User: How does a binder grip a helical surface where oily side chains lie among charged ones? It has to cover the first kind without stranding the second away from water. My target is an HPt domain-containing protein from Herbaspirillum, and the binder is a 91-residue minibinder.

Target: MMPRYQHINPAVLLDAAGQDIPTFLELSATFLDIAPPMYERLHHAIAAGQAADVTLQSHSLKGTVALIGADQLATMLGRIEALSRTASLGEIHALWADLAQVYKETIAEVHLSIRHFQKSAGCSDDSRAG

Starting binder: MEELKEKLEILLEEIEEIQKDILENFAAIREVNKEVREAGEEEKEAAEEEAEVKKRLILEQIKIYVAQFEDLVEEYEEALEEFLEEERREQ

Here is the predicted structure of the unmutated complex.
Amino acid sequence: MMPRYQHINPAVLLDAAGQDIPTFLELSATFLDIAPPMYERLHHAIAAGQAADVTLQSHSLKGTVALIGADQLATMLGRIEALSRTASLGEIHALWADLAQVYKETIAEVHLSIRHFQKSAGCSDDSRAG
Amino acid sequence: MEELKEKLEILLEEIEEIQKDILENFAAIREVNKEVREAGEEEKEAAEEEAEVKKRLILEQIKIYVAQFEDLVEEYEEALEEFLEEERREQ
């Protein structure tokens, strides 16, 4: 039974993986390798007040989170991107706490999906155990 | 100062290129899986075997790009800190 996800849509990455669970798991792990450094670069750009860098970093992270169907996070990153184009840094700072929380929940859900699909791949026949 | 500014610009371009390469490899896996879906029933087993080889190679390439990406991000962060320190000293 698949968990109820609020922040990701595993069907997006499963479709890319051709419904192949091992491939889905490797792509999910790749996402977890690249998204946190991108998130930290965005945070640094915002803290430094570098609006042009915020535009670039928010656009890049938005494209990356779309791979896991993180529609809410992608929308928030698009909002950050739009605000950075008008150098509305105060509004960006005001949105950051909400974005950081949604990002944290998104990452947690990726971990949850990995655990769910590992279970499906590895132990569907309990009578065998092996 | 101007050298640090140029270094930052070059690093950002390299980071963007690596990110693009990673995303293109995700799309390549999608295309490999599409080929399997479109294979006829008689060819399905052979298509699946071929796709497994291709996907393994693409996943290994992704790992290489991720390592390069992480190195570039570190280099960018160090250069940015140095640039900001120089800005303060020139005041």
């Amino acid at each position: 039974m698949m968990p109820r996800y609020q922040h990701i849509n595993p069907a997006v990455l499963l479709d890319a993986a051709g419904q192949d669970i091992p491939t889905f798991l490797e792509l999910s792990a790749t996402f977890l390798d690249i998204a946190p450094p991108m998130y930290e670069r965005l945070h640094h750009a915002i803290a430094a007040g570098q609006a042009a860098d915020v535009t670039l970093q928010s656009h890049s992270l938005k494209g990356t989170v779309a791979l896991i169907g993180a529609d809410q996070l992608a929308t928030m990153l698009g909002r950050i991107e739009a605000l950075s184009r008008t150098a509305s840094l105060g509004e960006i700072h005001a949105l950051w706490a909400d974005l950081a929380q949604v990002y944290k929940e998104t990452i947690a859900e990726v971990h949850l999906s990995i655990r769910h699909f590992q279970k499906s791949a590895g132990c569907s026949d309990d009578s065998r155990a092996g | 100062m101007e050298e640090l500014k140029e270094k930052l610009e070059i690093l950002l371009e390299e980071i963007e290129e690596i990110q693009k390469d990673i995303l293109e490899n995700f799309a390549a896996i999608r295309e490999v899986n599409k080929e399997v879906r479109e294979a006829g029933e008689e060819e399905k087993e052979a298509a699946e075997e071929e796709a497994e080889v291709k996907k393994r190679l693409i996943l290994e390439q992704i790992k290489i790009y991720v390592a390069q990406f992480e190195d570039l991000v570190e280099e960018y962060e160090e250069a940015l800190e140095e640039f900001l320190e120089e800005e303060r000293r020139e005041q």

Expert: Each trial is judged against the current lead, initially that starting binder. All structures and binding effects here are computed predictions, not laboratory measurements.

User: On binder helix 2, L59 rests on target E26 and I62 on target T30. L59→H/I62→V: good idea or bad idea?

Expert: Bad idea; predicted binding drops. The variant has no reliable placement. Lost hydrophobic bulk may matter, but neither mutation can be blamed alone.

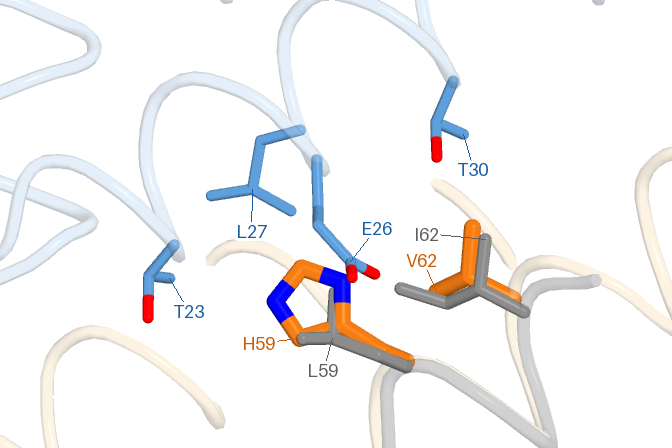
L59→H/I62→V overlaid on the earlier pose near target E26 and T30, with old side chains gray, new ones orange and target residues blue. Here and below, any dashes link polar atoms that lie close in one sampled model; some don't hold up in repeat predictions, and the text doesn't count them.

User: I29, on binder helix 1, touches target L27. Does I29→W enhance binding?

Expert: No, it reduces predicted binding. Its placement is uncertain, and the indole may simply be too large here.

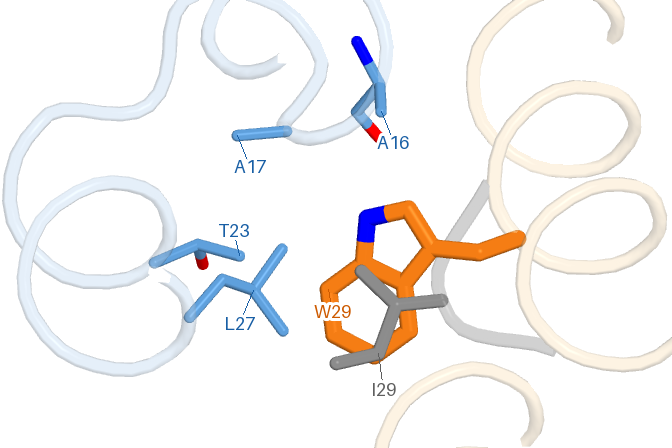
I29→W near target A16, A17, T23 and L27.

User: Binder N33 hydrogen-bonds to the backbone of target A16 and A17, while binder R56 grazes target E26. How does N33→F/R56→Y affect recognition?

Expert: Modelled recognition looks essentially the same. F33 lies against target A17 and G18, and Y56 finds no lasting partner. New contacts, including a hydrogen bond from binder Q19 to target T64, may offset those lost.

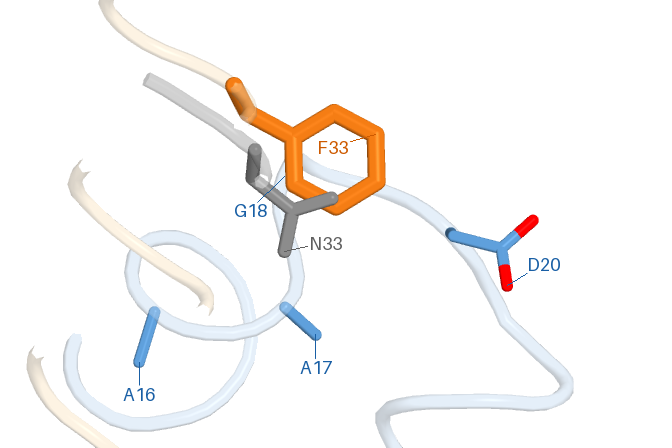
N33→F near target A16, A17 and G18.

User: E16, on binder helix 1, leans on target L56. Is E16→Q predicted to be the better binder?

Expert: Yes, predicted far better, and it becomes the current lead. Q16 keeps that contact and hydrogen-bonds to target S60. The bond may help, though it hardly explains so large a gain.

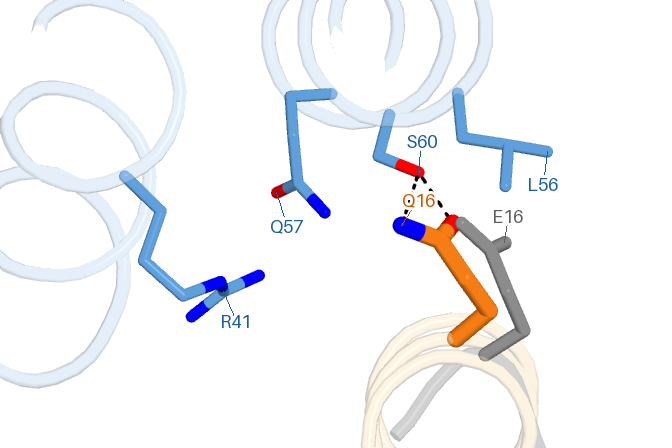
E16→Q near target L56 and S60.

User: Binder F26 nestles among target L13, L27, T30 and L67, and binder F69 meets the target around I34 and M38. Which way does F26→V/F69→W shift affinity?

Expert: Downward; predicted affinity drops sharply, and no dependable binding geometry emerges. Valine may underfill the hydrophobic pocket, or tryptophan may crowd its patch; this trial cannot separate them.

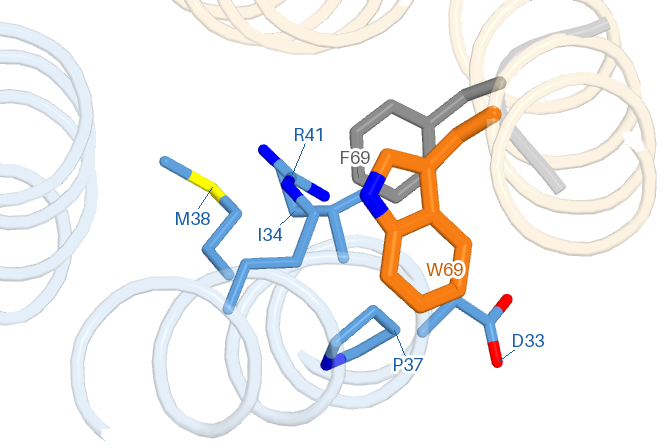
F69→W overlaid on the earlier pose near target I34, P37 and M38.

User: Back to binder L59, against target E26. Is L59→T alone a good idea?

Expert: Bad idea; computed binding falls steeply. The complex is too uncertain to read contacts from. Short, beta-branched threonine may cover less of the target and suit the helix less well.

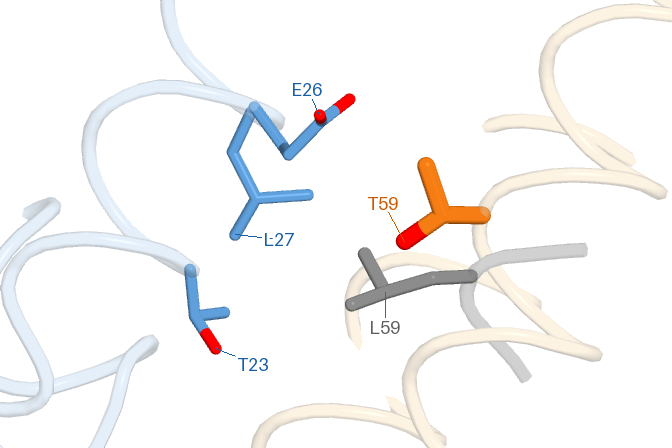
L59→T near target T23, E26 and L27.

User: Q19, on binder helix 1, touches target M38 and hydrogen-bonds to target S60 and T64. Does Q19→L enhance binding?

Expert: Yes, it enhances predicted binding and is carried forward. L19 sits against target I34, M38 and S60. Covering that largely oily patch apparently outweighs the lost hydrogen bonds.

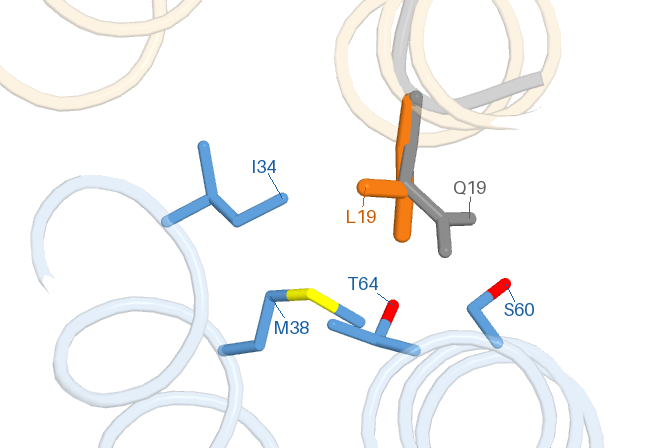
Q19→L near target I34, M38, S60 and T64.

User: One turn along, binder L23 contacts target L67. What does L23→I do to recognition?

Expert: Predicted recognition is about the same, so the current lead stays. I23 still meets target L67, as might be expected of a similarly sized hydrophobic residue.

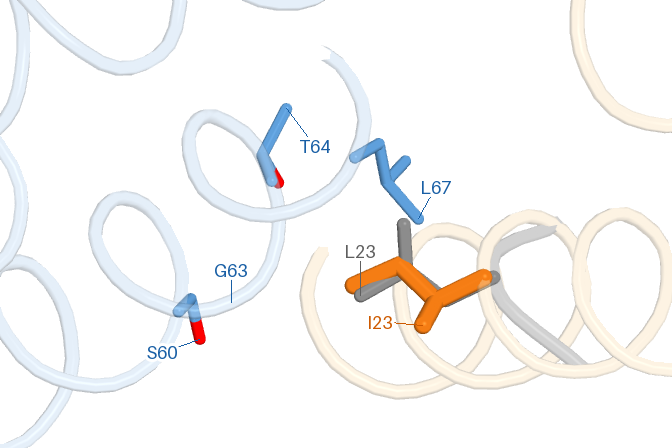
L23→I near target G63, T64 and L67.

User: Binder Q16 engages target L56 and S60, and binder L23 target L67. Is Q16→D/L23→F the better binder?

Expert: No, predicted far worse. D16 only brushes target H59, F23 presses on target T64 and L67, and binder I22 loses target I34. Aspartate may be too short, or the ring may wedge the helices apart.

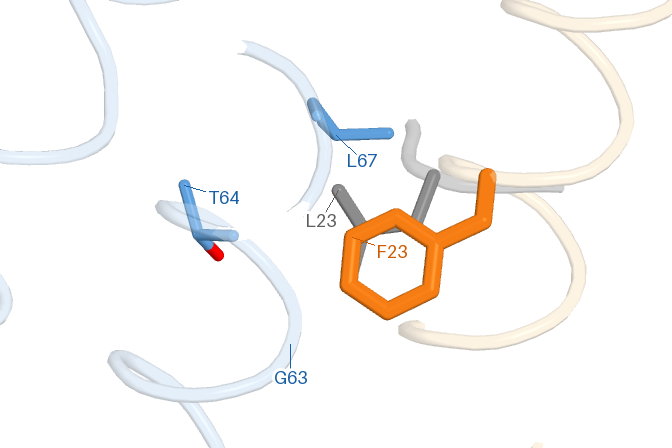
L23→F near target G63, T64 and L67.

User: With binder Q16 still on target L56 and S60, predict how the reversal Q16→E shifts affinity.

Expert: Neither direction; predicted affinity holds, and Q16 stays. E16 now makes both contacts, including the hydrogen bond it originally lacked. This suggests that reaching target S60 matters more than charge, and that a mutation's effect depends on its neighbours.

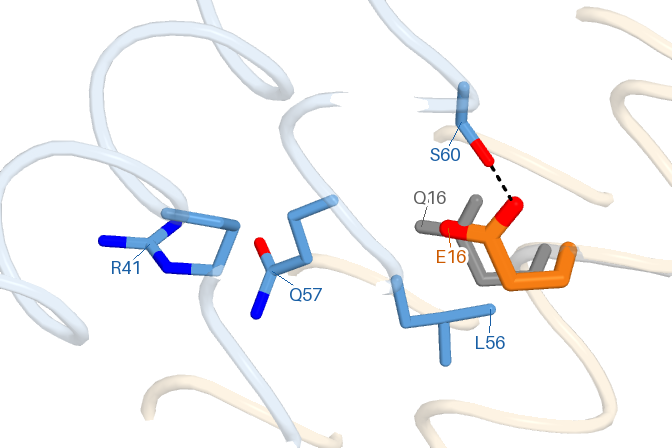
Q16→E near target L56 and S60.

User: Binder R30 lies on target A16, and binder I62 on target T30. R30→Y/I62→E: good idea or bad?

Expert: Bad idea; modelled binding drops heavily. Both new residues keep the old partners, so contacts alone do not explain it. One possibility is the cost of partly burying glutamate near an acidic stretch of the target.

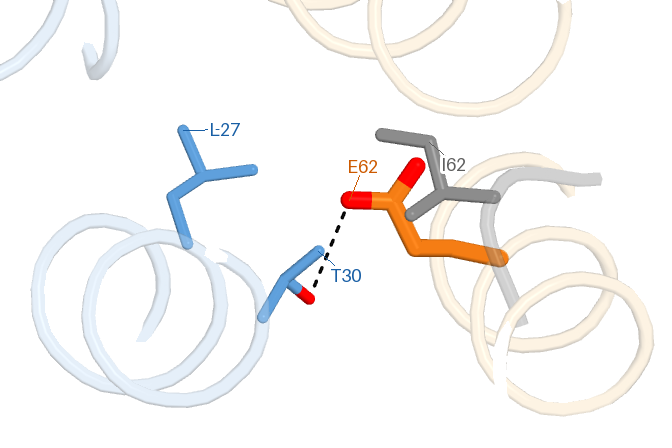
I62→E near target L27 and T30.

User: Binder L23 touches target L67, while binder E70 sits near the likewise negative target D33. Does L23→H/E70→K enhance binding?

Expert: Yes, predicted binding improves, and both mutations join the current lead. H23 fits against target G63 and T64, hydrogen-bonding to the latter, while K70 has no stable partner at this stage. The new bond, relief of charge repulsion, or both could be responsible.

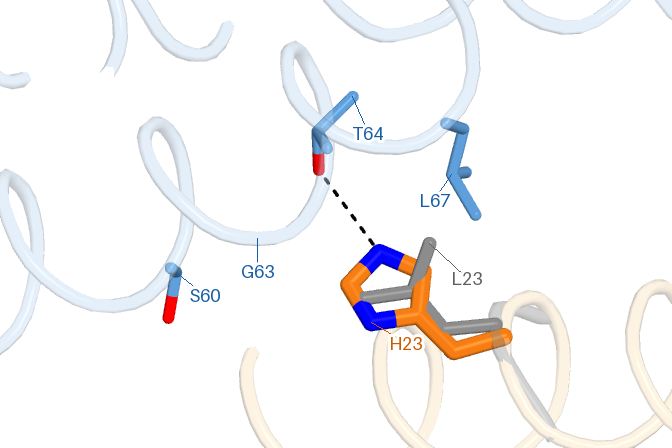
L23→H near target G63, T64 and L67.

User: Help me understand how I29→V, trimming a binder residue that rests on target L27, affects recognition.

Expert: Computed recognition hardly changes, and I29 stays. V29 only skims target L27 and its surroundings, but binder L59 now reaches that leucine, perhaps compensating.

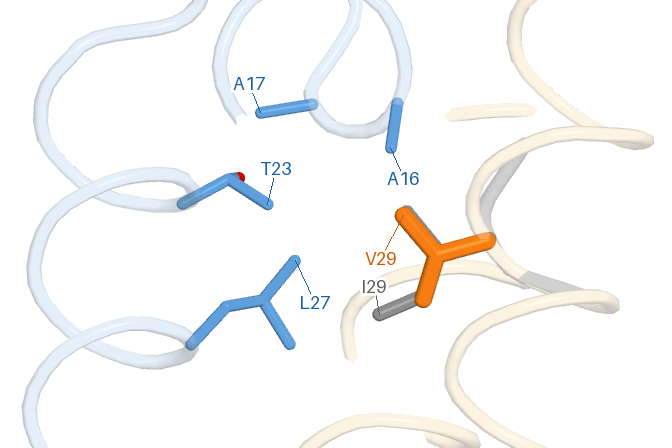
I29→V near target A16, A17, T23 and L27.

User: Binder I15 contacts target R41, and binder L59 target E26. Is I15→E/L59→R predicted to bind better?

Expert: No, predicted comparable, so neither is kept. E15 forms a salt bridge with target R41, and R59 reaches target T23 and the backbone of A17. The binder shifts, losing contacts with target M38 and I34 and the hydrogen bond to T64, so gains and losses plausibly cancel.

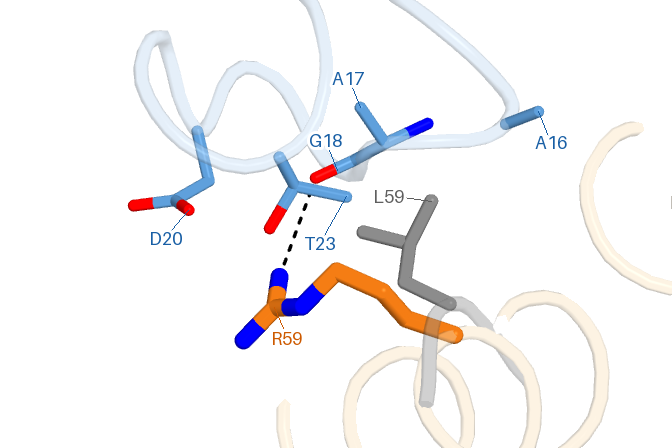
L59→R near target A17 and T23, with the old binder overlaid on the new pose.

User: K63, on binder helix 2, just grazes target E26. Which way does K63→R move affinity?

Expert: Neither way; expected affinity is unchanged, and K63 stays. R63 makes a salt bridge with target E26, but competition from water probably limits its value.

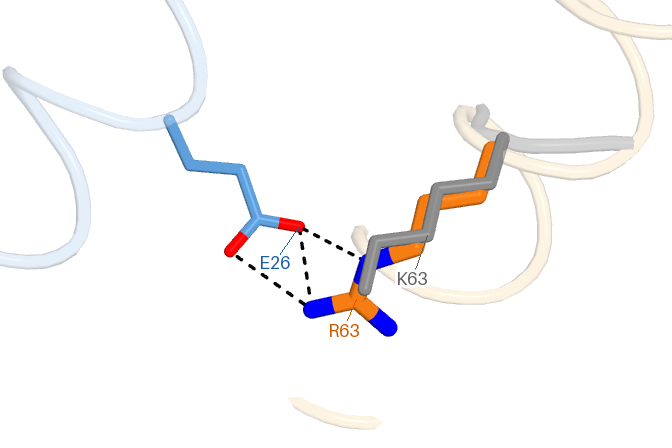
K63→R near target E26.

User: Binder I15 touches target R41, and binder V66 target D33. Is I15→Y/V66→R a good or bad idea?

Expert: Neither, really. Predicted binding holds steady, and the current lead stands. Y15 lies on target M38 and R41, hydrogen-bonding to the former's backbone, and R66 pairs with target E26 and D33. Binder F69 loses target M38, which may offset these additions.

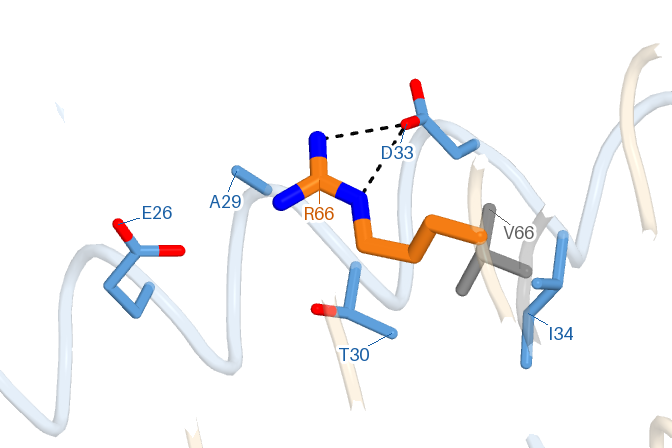
V66→R near target E26, A29, T30 and D33.

User: Binder L12 brushes target R41, D53 and Q57, while binder N33 bonds to the backbone of target A16 and A17. Does L12→M/N33→S enhance binding?

Expert: Yes, it enhances predicted binding, and both are kept. M12 settles on target L56 and Q57, S33 hydrogen-bonds to the backbone of target A16 and G18, and binder K55 picks up the backbone of target A17. Methionine's reach or serine's compact fit could explain the gain.

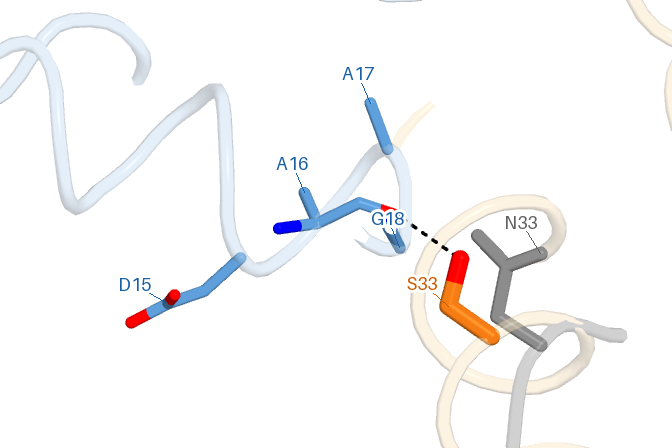
N33→S near target A16, A17 and G18.

User: Which design comes out best overall?

Expert: That latest one, predicted to bind far better than the start, with a confidently modelled interface. It carries L12→M/E16→Q/Q19→L/L23→H/N33→S/E70→K.

Final binder: MEELKEKLEILMEEIQEILKDIHENFAAIREVSKEVREAGEEEKEAAEEEAEVKKRLILEQIKIYVAQFKDLVEEYEEALEEFLEEERREQ

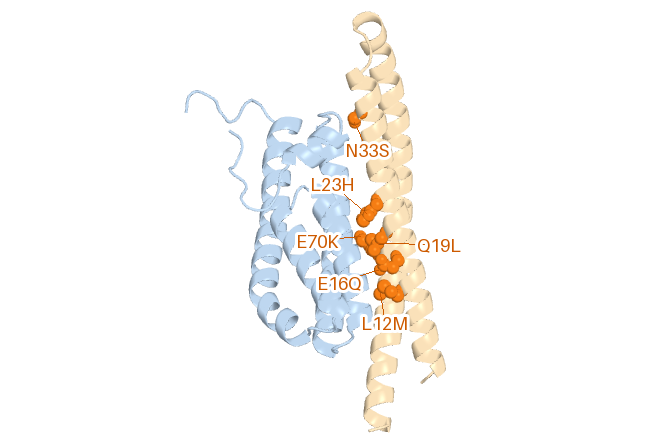
The whole final complex, with the target pale blue, the binder pale orange and side chains that differ from the start as orange spheres.

User: So what does this target want from a binder?

Expert: The predictions favor a hydrophobic core: binder F26 among target L13, L27, T30 and L67, and binder L19, I22 and F69 around target I34. Binder I29, L59 and I62 extend that cover over target L27 and T30.

Around it, they favor side chains of suitable reach: binder M12 on target L56 and Q57, with hydrogen bonds from binder Q16 (or glutamate) to target S60, binder H23 to target T64, and binder S33 to the target backbone near G18. In the final model, binder K63, K70 and E77 complement target E26, D33 and R41, although variants adding salt bridges bring no clear gain.

They disfavor tryptophan at binder position 29 and threonine at 59. With less certainty, since these mutations come paired with others, they also argue against shrinking binder F26 or Q16, placing phenylalanine at 23, or putting an acid at 62.